Mutating a minibinder against a Chloroflexota pyrimidine 5'-nucleotidase

A tryptophan, in the company of several aspartates and arginines, marked the site on this target, a pyrimidine 5'-nucleotidase from Chloroflexota. The binder was a 90-residue helical protein. Every structure and outcome described here was predicted by a model, and none has been checked at the bench.

Target sequence: MVVWLLDLDGTLYTDRTGLWPAISARITRYLEVRLGLAPGAAQALRRRWVAAYGTTLQGLLHEMPHHADPYDYFAFTHDLPLEAYLAPDPRLRRTLEALPGPKWVFTNADAAHARRVLEILGVAEVFEGIIDIFATDLHPKPWESAYRQALTLAGNPPPGDAVLVDDRLCNLTAARPLGFRTVWVAREAAAAEARQVDAVIPEIYALPRAFPRIAGAPMPSAARGH

Starting binder: DDDDDDEEELNKEFEKDFKEHFEEQLEIFKELKEFLKESNDPKEKKLLKGLLKNLAKDLKEMLKEKGKLSPEEKKAFVEFMKYFSNSKDY

Here is the predicted structure of the unmutated complex.
Amino acid sequence: MVVWLLDLDGTLYTDRTGLWPAISARITRYLEVRLGLAPGAAQALRRRWVAAYGTTLQGLLHEMPHHADPYDYFAFTHDLPLEAYLAPDPRLRRTLEALPGPKWVFTNADAAHARRVLEILGVAEVFEGIIDIFATDLHPKPWESAYRQALTLAGNPPPGDAVLVDDRLCNLTAARPLGFRTVWVAREAAAAEARQVDAVIPEIYALPRAFPRIAGAPMPSAARGH
Amino acid sequence: DDDDDDEEELNKEFEKDFKEHFEEQLEIFKELKEFLKESNDPKEKKLLKGLLKNLAKDLKEMLKEKGKLSPEEKKAFVEFMKYFSNSKDY
Repeated sequence: MVVWLLDLDGTLYTDRTGLWPAISARITRYLEVRLGLAPGAAQALRRRWVAAYGTTLQGLLHEMPHHADPYDYFAFTHDLPLEAYLAPDPRLRRTLEALPGPKWVFTNADAAHARRVLEILGVAEVFEGIIDIFATDLHPKPWESAYRQALTLAGNPPPGDAVLVDDRLCNLTAARPLGFRTVWVAREAAAAEARQVDAVIPEIYALPRAFPRIAGAPMPSAARGH
Repeated sequence: DDDDDDEEELNKEFEKDFKEHFEEQLEIFKELKEFLKESNDPKEKKLLKGLLKNLAKDLKEMLKEKGKLSPEEKKAFVEFMKYFSNSKDY
């Protein structure tokens, strides 16, 4: 039985909407407003924390734990007029409805943001639920613990029955050794990169075409081994 | 001979990535010092002093630990650097 783990931002809608740059600007603004830093200092701190801890949020949690409120962080950084970036997408709804099996959002963002996005896109009812950063104890993709926790929340399927769909190659390459089937949403993919995943699709709407090879057909023994 | 070539290539990649990482952190340290000098806000100055202290400690520890890393730890560092060049920053 196939279980779908679908990334949200950049996967269910494209990065060309401008939403990600807007969120990134809000992250810098968070440091200005909540920490009292001038804009240049906030930018420098972001570069410091990304280089040292992987994300601004991880830097905040590590260096300022007494002032860190991850719920406030996401509420602030994702407080945007999403309707200016996103619109209802009936084609997306038809695409998702064509996929058999339960579907979960699996996102490094928070559930409130994910719900807003799904509601605007018109696809909220298609999903069993949202596996957000808080559901995985602030452990983001591509950390192994994030994938393990996502499987538990999605009903403990064997990893080989889980199909991970994401626009970030690093999130997929980290999941593949754990036994996940992997679909990369990328408009352009070099051959070397494409070989690191089970399928590449140029946009989410092509996902049903990848389904027979991933969900319906037997995998080669080497690909299914353990 | 194959093991020597693989370890030599890892060491070269590690040295390059470590140097870039260290130089980036040192540049940021200098930038934060300039922002501290320019700040007229006592709350901001106190925060920047704490961040500079943490970063200075990290820079010292990076130099101290560089020669102690196992091949596995060097590989993990190199993989970490690749991960963050390709991920979204939260």

The binder's first two helices met the target around L37 to A51, while its third helix and tail reached toward P142 and W20. Each trial mutated the incumbent, the best design so far, and was compared with it.

Trial 1 made N86S in the third helix, where the asparagine grazed target R168 and C170. The mutation was predicted to be neutral and was not kept. The serine's backbone hydrogen-bonded to R168, an interaction that needs no particular side chain.

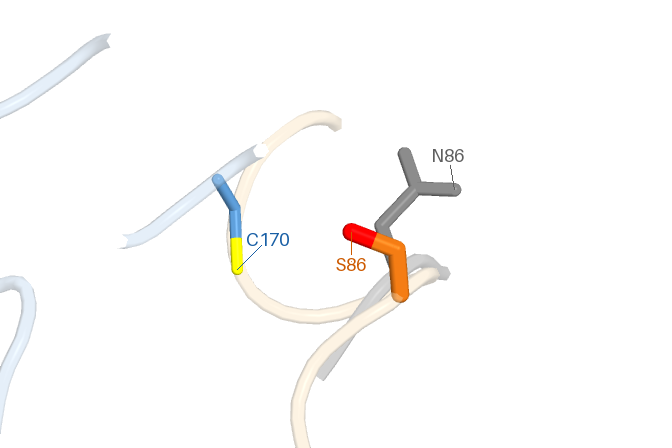
N86S near target C170, with the old side chain gray, the new one orange and target residues blue. Dashes in these pictures mark polar contacts in a single prediction; the text goes by what most predictions agree on, which may be fewer bonds.

Trial 2 made G50F in the second helix, at a glycine with no lasting target contact. The variant ranked higher and became the incumbent. The ring only brushed target E63 and M64, so contacts explain little; replacing a flexible glycine may have steadied the helix.

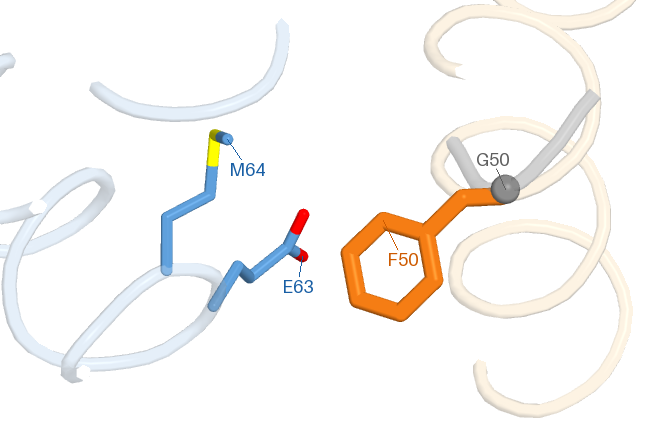
G50F with target E63 and M64.

Trial 3 combined I28V+E31P+F80I. Binder I28 lay against target A44, R47 and R48, E31 formed a salt bridge with R47, and F80 covered A52, Y53 and G54. This design scored far below the incumbent. V28 kept the same neighbors, but P31 and I80 lost hold of the target. Proline also lacks the amide hydrogen that a helix needs, so distortion may have compounded the losses.

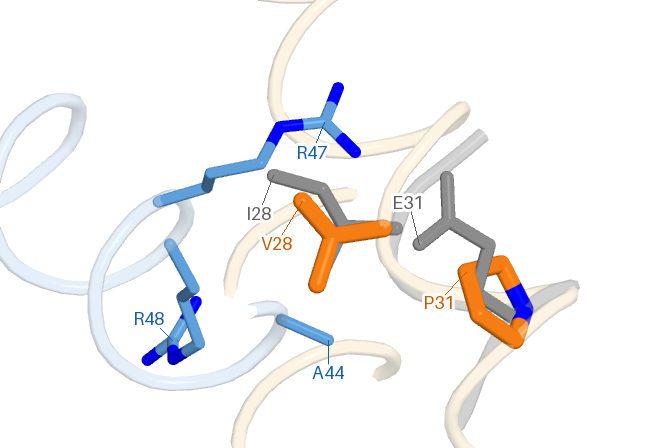
I28V and E31P with target A44, R47 and R48.

Trial 4 tested L32K+Y83K+D89Y. Binder L32 touched target A44, and Y83 rested on P142, C170 and A174. D89 paired with R46, hydrogen-bonded to T56 and lay beside V50 and T55. The set was predicted to be severely damaging. The model could not place the variant reliably, leaving no contacts to interpret. Putting charges on nonpolar patches and removing a salt bridge were both plausible causes.

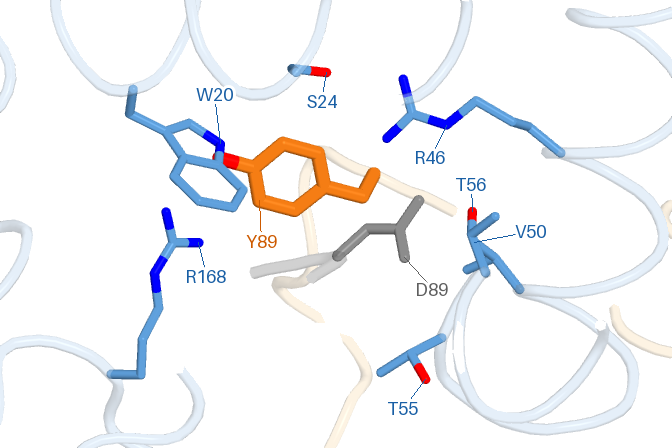
D89Y in an overlay with target W20, R46, V50, T55 and T56.

Trial 5 paired F35H+S87N. The phenylalanine sat over target G40 and A41, and the serine skimmed G54, R168 and C170. The pair was predicted to be advantageous and was carried forward. H35 covered the same spot, while N87 settled against C170 and hydrogen-bonded to N171. The longer polar side chain may have helped, but neither mutation was tested alone.

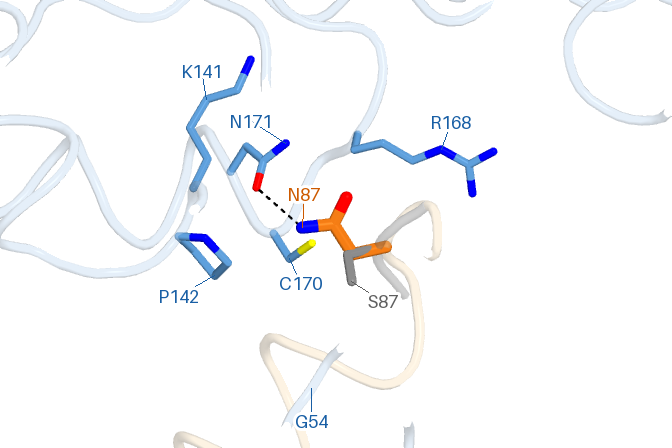
S87N with target R168, C170 and N171.

Trial 6 changed the binder's last residue with Y90Q. The tyrosine hydrogen-bonded to target D9, nestled against W20, N108 and A109, and used its backbone to bond with L57 and Y73. The variant was a poorer predicted binder. Glutamine retained only the W20 contact. Even the backbone bonds disappeared, suggesting that the ring had held the chain end in position.

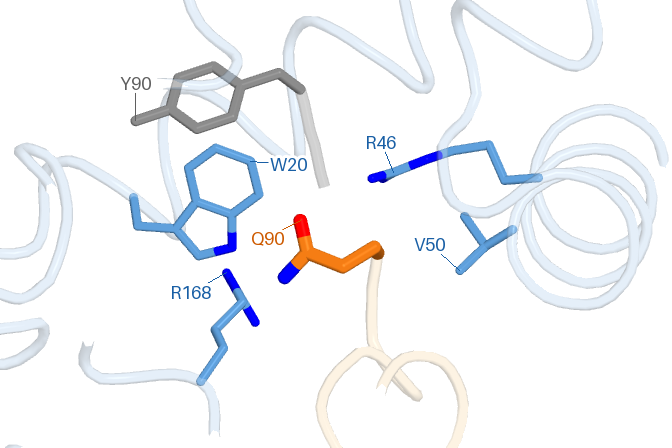
Y90Q in an overlay with target W20, R46, V50 and R168.

Trial 7 made H21Y+E24L+Y90Q. In the first helix, H21 leaned on target A51 and E24 just reached it, while Y90 occupied its site by W20. The combination ranked lower. Y21 extended to A52, and L24 made only glancing contacts. Q90 found hydrogen bonds to R46 and R168, but these apparently could not replace the tyrosine's interactions.

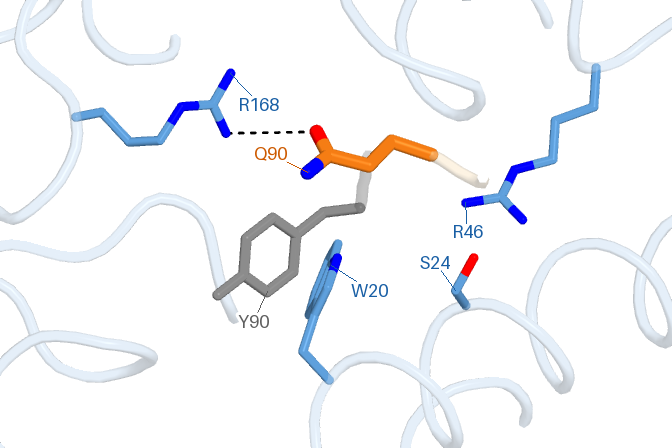
Y90Q in an overlay with target W20, S24, R46 and R168.

Trial 8 introduced I28R+Y83L+N87L. Binder I28 lay among target A44, R47 and R48, Y83 met P142 and A174, and N87 engaged C170 and N171. The result was predicted to be strongly deleterious, and no dependable binding arrangement emerged. An arginine facing the target's arginines could have been repelled, although the lost ring and lost amide may also have mattered.

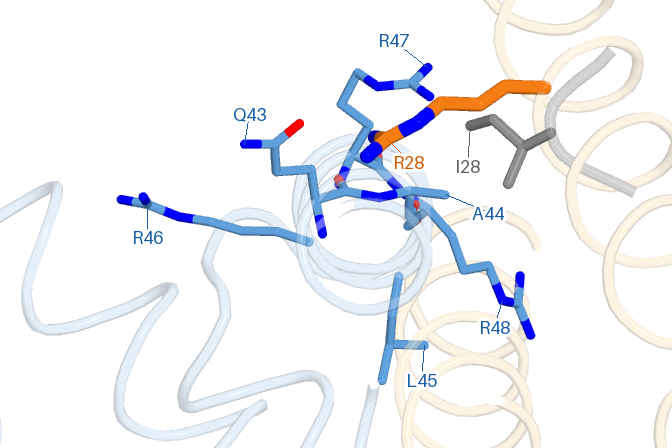
I28R in an overlay with target A44, R47 and R48.

Trial 9 tried F80V+Y83W+K88A. Binder F80 covered target A52 to G54, and Y83 touched P142 and A174. K88 formed salt bridges with D15 and D167, bonded to the backbone of D9 and ran alongside W20 and R168. The variant scored below the incumbent. None of the new residues kept a stable target contact. Alanine cannot neutralize aspartates, making K88A a likely contributor, though valine's shorter reach was another suspect.

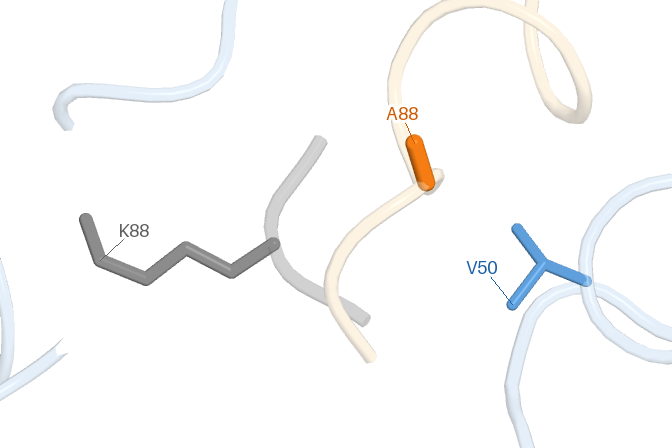
K88A in an overlay with target V50.

Trial 10 made Q25R+D58N, at two residues that engaged target R48, the glutamine through a hydrogen bond and the aspartate through a salt bridge. The pair was predicted to be damaging. R25 touched A52 but brought positive charge close to R48, which N58 scarcely reached. Removing the negative charge near target E63 apparently did not make up for leaving R48 without those partners.

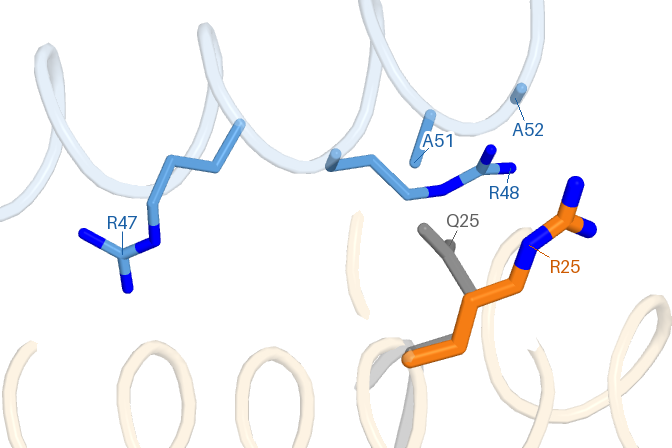
Q25R with target R47, R48, A51 and A52.

Trial 11 combined D41S+N86W+Y90T. Binder D41 grazed target G36, the backbone of N86 bonded to R168, and Y90 sat against W20, N108 and A109. The design ranked lower. S41 and W86 held no persistent contacts, T90 only brushed S24, and neighboring N87 let go of C170 and N171. As with glutamine, replacing the terminal ring probably loosened the tail, though N86W may have contributed.

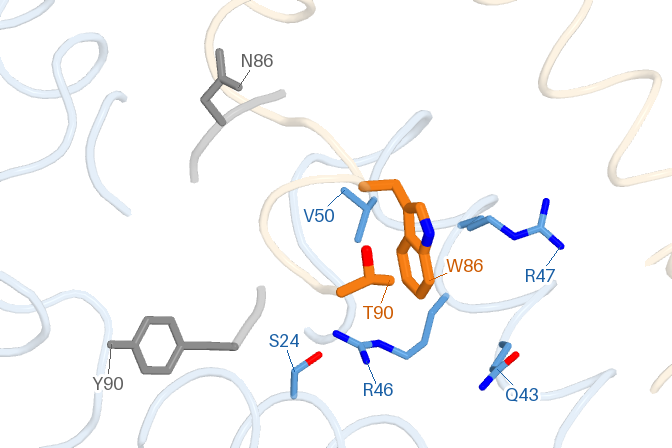
Y90T and N86W in an overlay with target S24, R46, R47 and V50.

Trial 12 paired H21Y+Y83W, enlarging the rings that touched target A51 and the P142 and A174 patch, respectively. This was a poorer predicted binder. Y21 gained a hydrogen bond to the backbone of A51, and W83 met G54 and C170. However, the binder shifted, and F80 came away from A52, Y53 and G54. The added bulk may have cost more in overall fit than it gained locally.

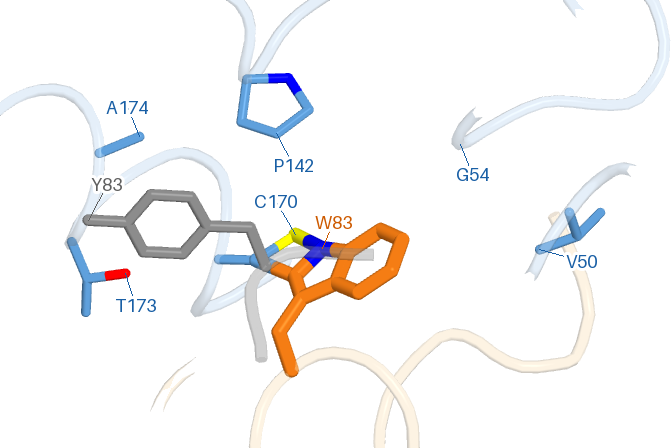
Y83W with target G54, P142, C170 and A174.

Trial 13 tested L32F+Y83W+F84N. Binder L32 touched target A44, Y83 rested on P142 and A174, and F84 contacted G54, P142 and W143. The variant scored above the incumbent and replaced it. F32 spread across A44 and L45, W83 covered P142, C170 and A174, and N84 hydrogen-bonded to the backbone of V50 and A51. Tryptophan had appeared in two lower-ranked designs that retained F84, so the smaller neighbor may have given it room. No variant separated these mutations' contributions.

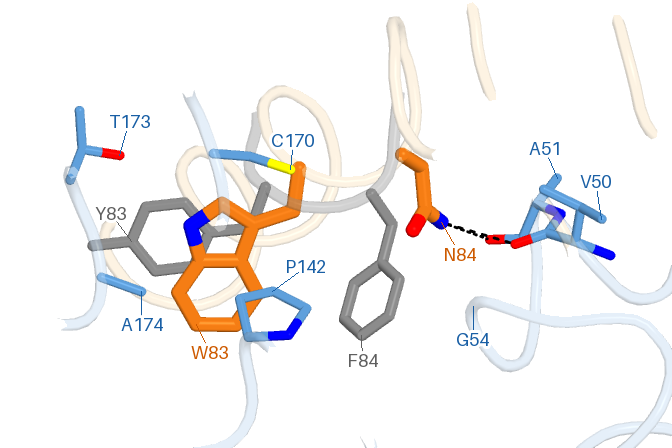
Y83W and F84N with target V50, A51, P142, C170 and A174.

Trial 14 made Q25H+E31D+D89Y. Binder Q25 hydrogen-bonded to target R48, E31 paired with R47, and D89 engaged R46 and T56. Together the mutations were predicted to be deleterious. H25 moved to A51, D31 to A44 and Y89 to W20, each abandoning an arginine. Binder E24 took over the salt bridge to R47, but the polar network was probably weaker overall.

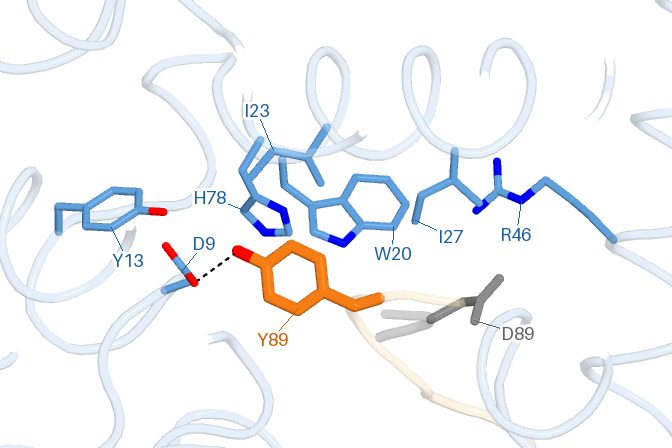
D89Y with target D9, W20 and R46.

Trial 15 paired F50I+N84T. The phenylalanine lay against target E63, and the asparagine bonded to the backbone of V50 and A51. The design ranked about level, so the incumbent stayed. I50 skimmed M64, and T84 touched V50 without the hydrogen bonds. Neither the ring nor those bonds seemed essential, consistent with the ideas that position 50 benefited from losing glycine and position 84 from being smaller.

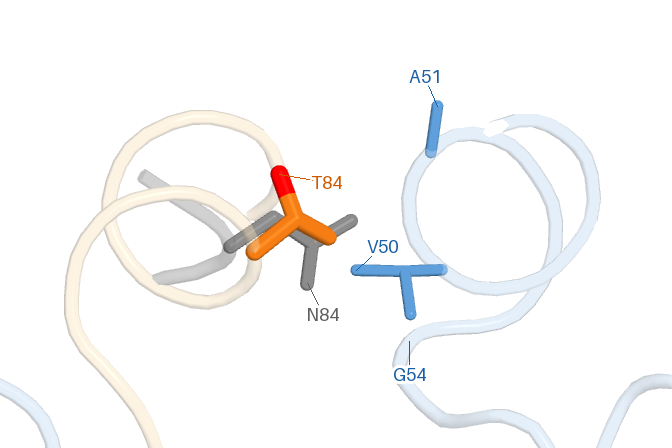
N84T with target V50, A51 and G54.

Trial 16 made H35M, where the histidine covered target G40 and A41. The mutation was predicted to be tolerated, with no clear gain, and was not adopted. Methionine covered the same residues, as phenylalanine once had, suggesting that this shallow surface accepted varied side chains.

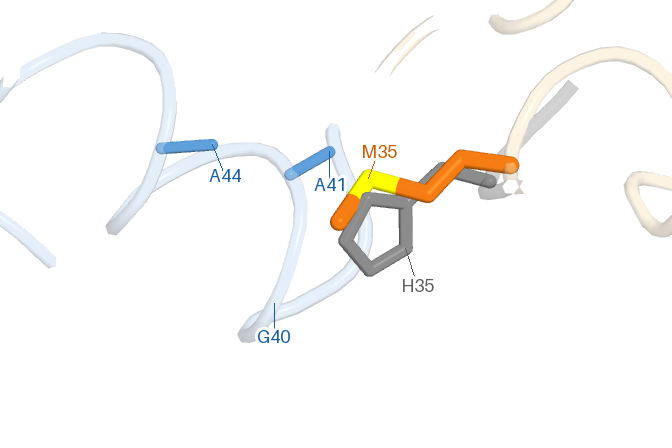
H35M with target G40, A41 and A44.

The best design was the one from trial 13. It carried L32F+F35H+G50F+Y83W+F84N+S87N, ranked far higher than the start, and had a confidently predicted interface.

Final binder: DDDDDDEEELNKEFEKDFKEHFEEQLEIFKEFKEHLKESNDPKEKKLLKFLLKNLAKDLKEMLKEKGKLSPEEKKAFVEFMKWNSNNKDY

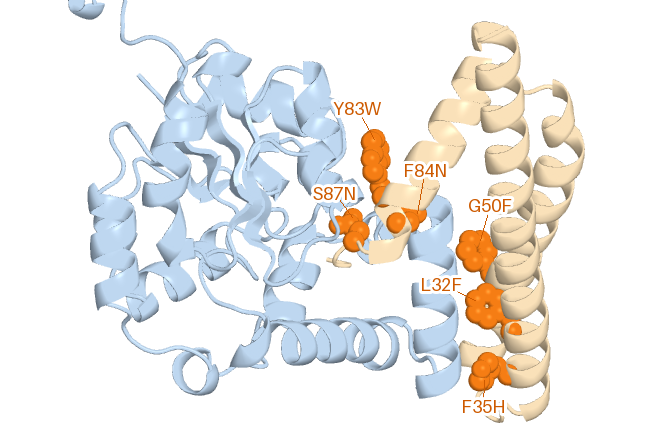
The final complex, with the target pale blue, the binder pale orange and side chains that differ from the start shown as orange spheres.

Against this target, the predictions favored a tail with K88 between target D15 and D167, D89 against R46 and T56, and Y90 beside W20. The evidence was most direct for Y90, since the others changed only in combinations. Along the target's arginine-rich helix, they favored acidic or neutral polar partners, with binder E31 facing R47 and both Q25 and D58 facing R48, alongside nonpolar residues at 28 and 32. Binder leucines 47, 48, 51 and 55 also lined the interface but were never varied.

In the third helix, the predictions favored F80 over target A52 to G54, and W83 over P142, C170 and A174 when position 84 was small and polar. Asparagine suited position 87, although its bond to N171 did not persist in the final design. Positions 35 and 50 allowed some choice, with a bulky hydrophobe preferred to glycine at 50. The features to avoid, mostly inferred from combined mutations, were new positive charges near R47 and R48, lysines on nonpolar patches, proline within the first helix, branched aliphatic replacements for F80, and loss of the tail's charges or terminal ring.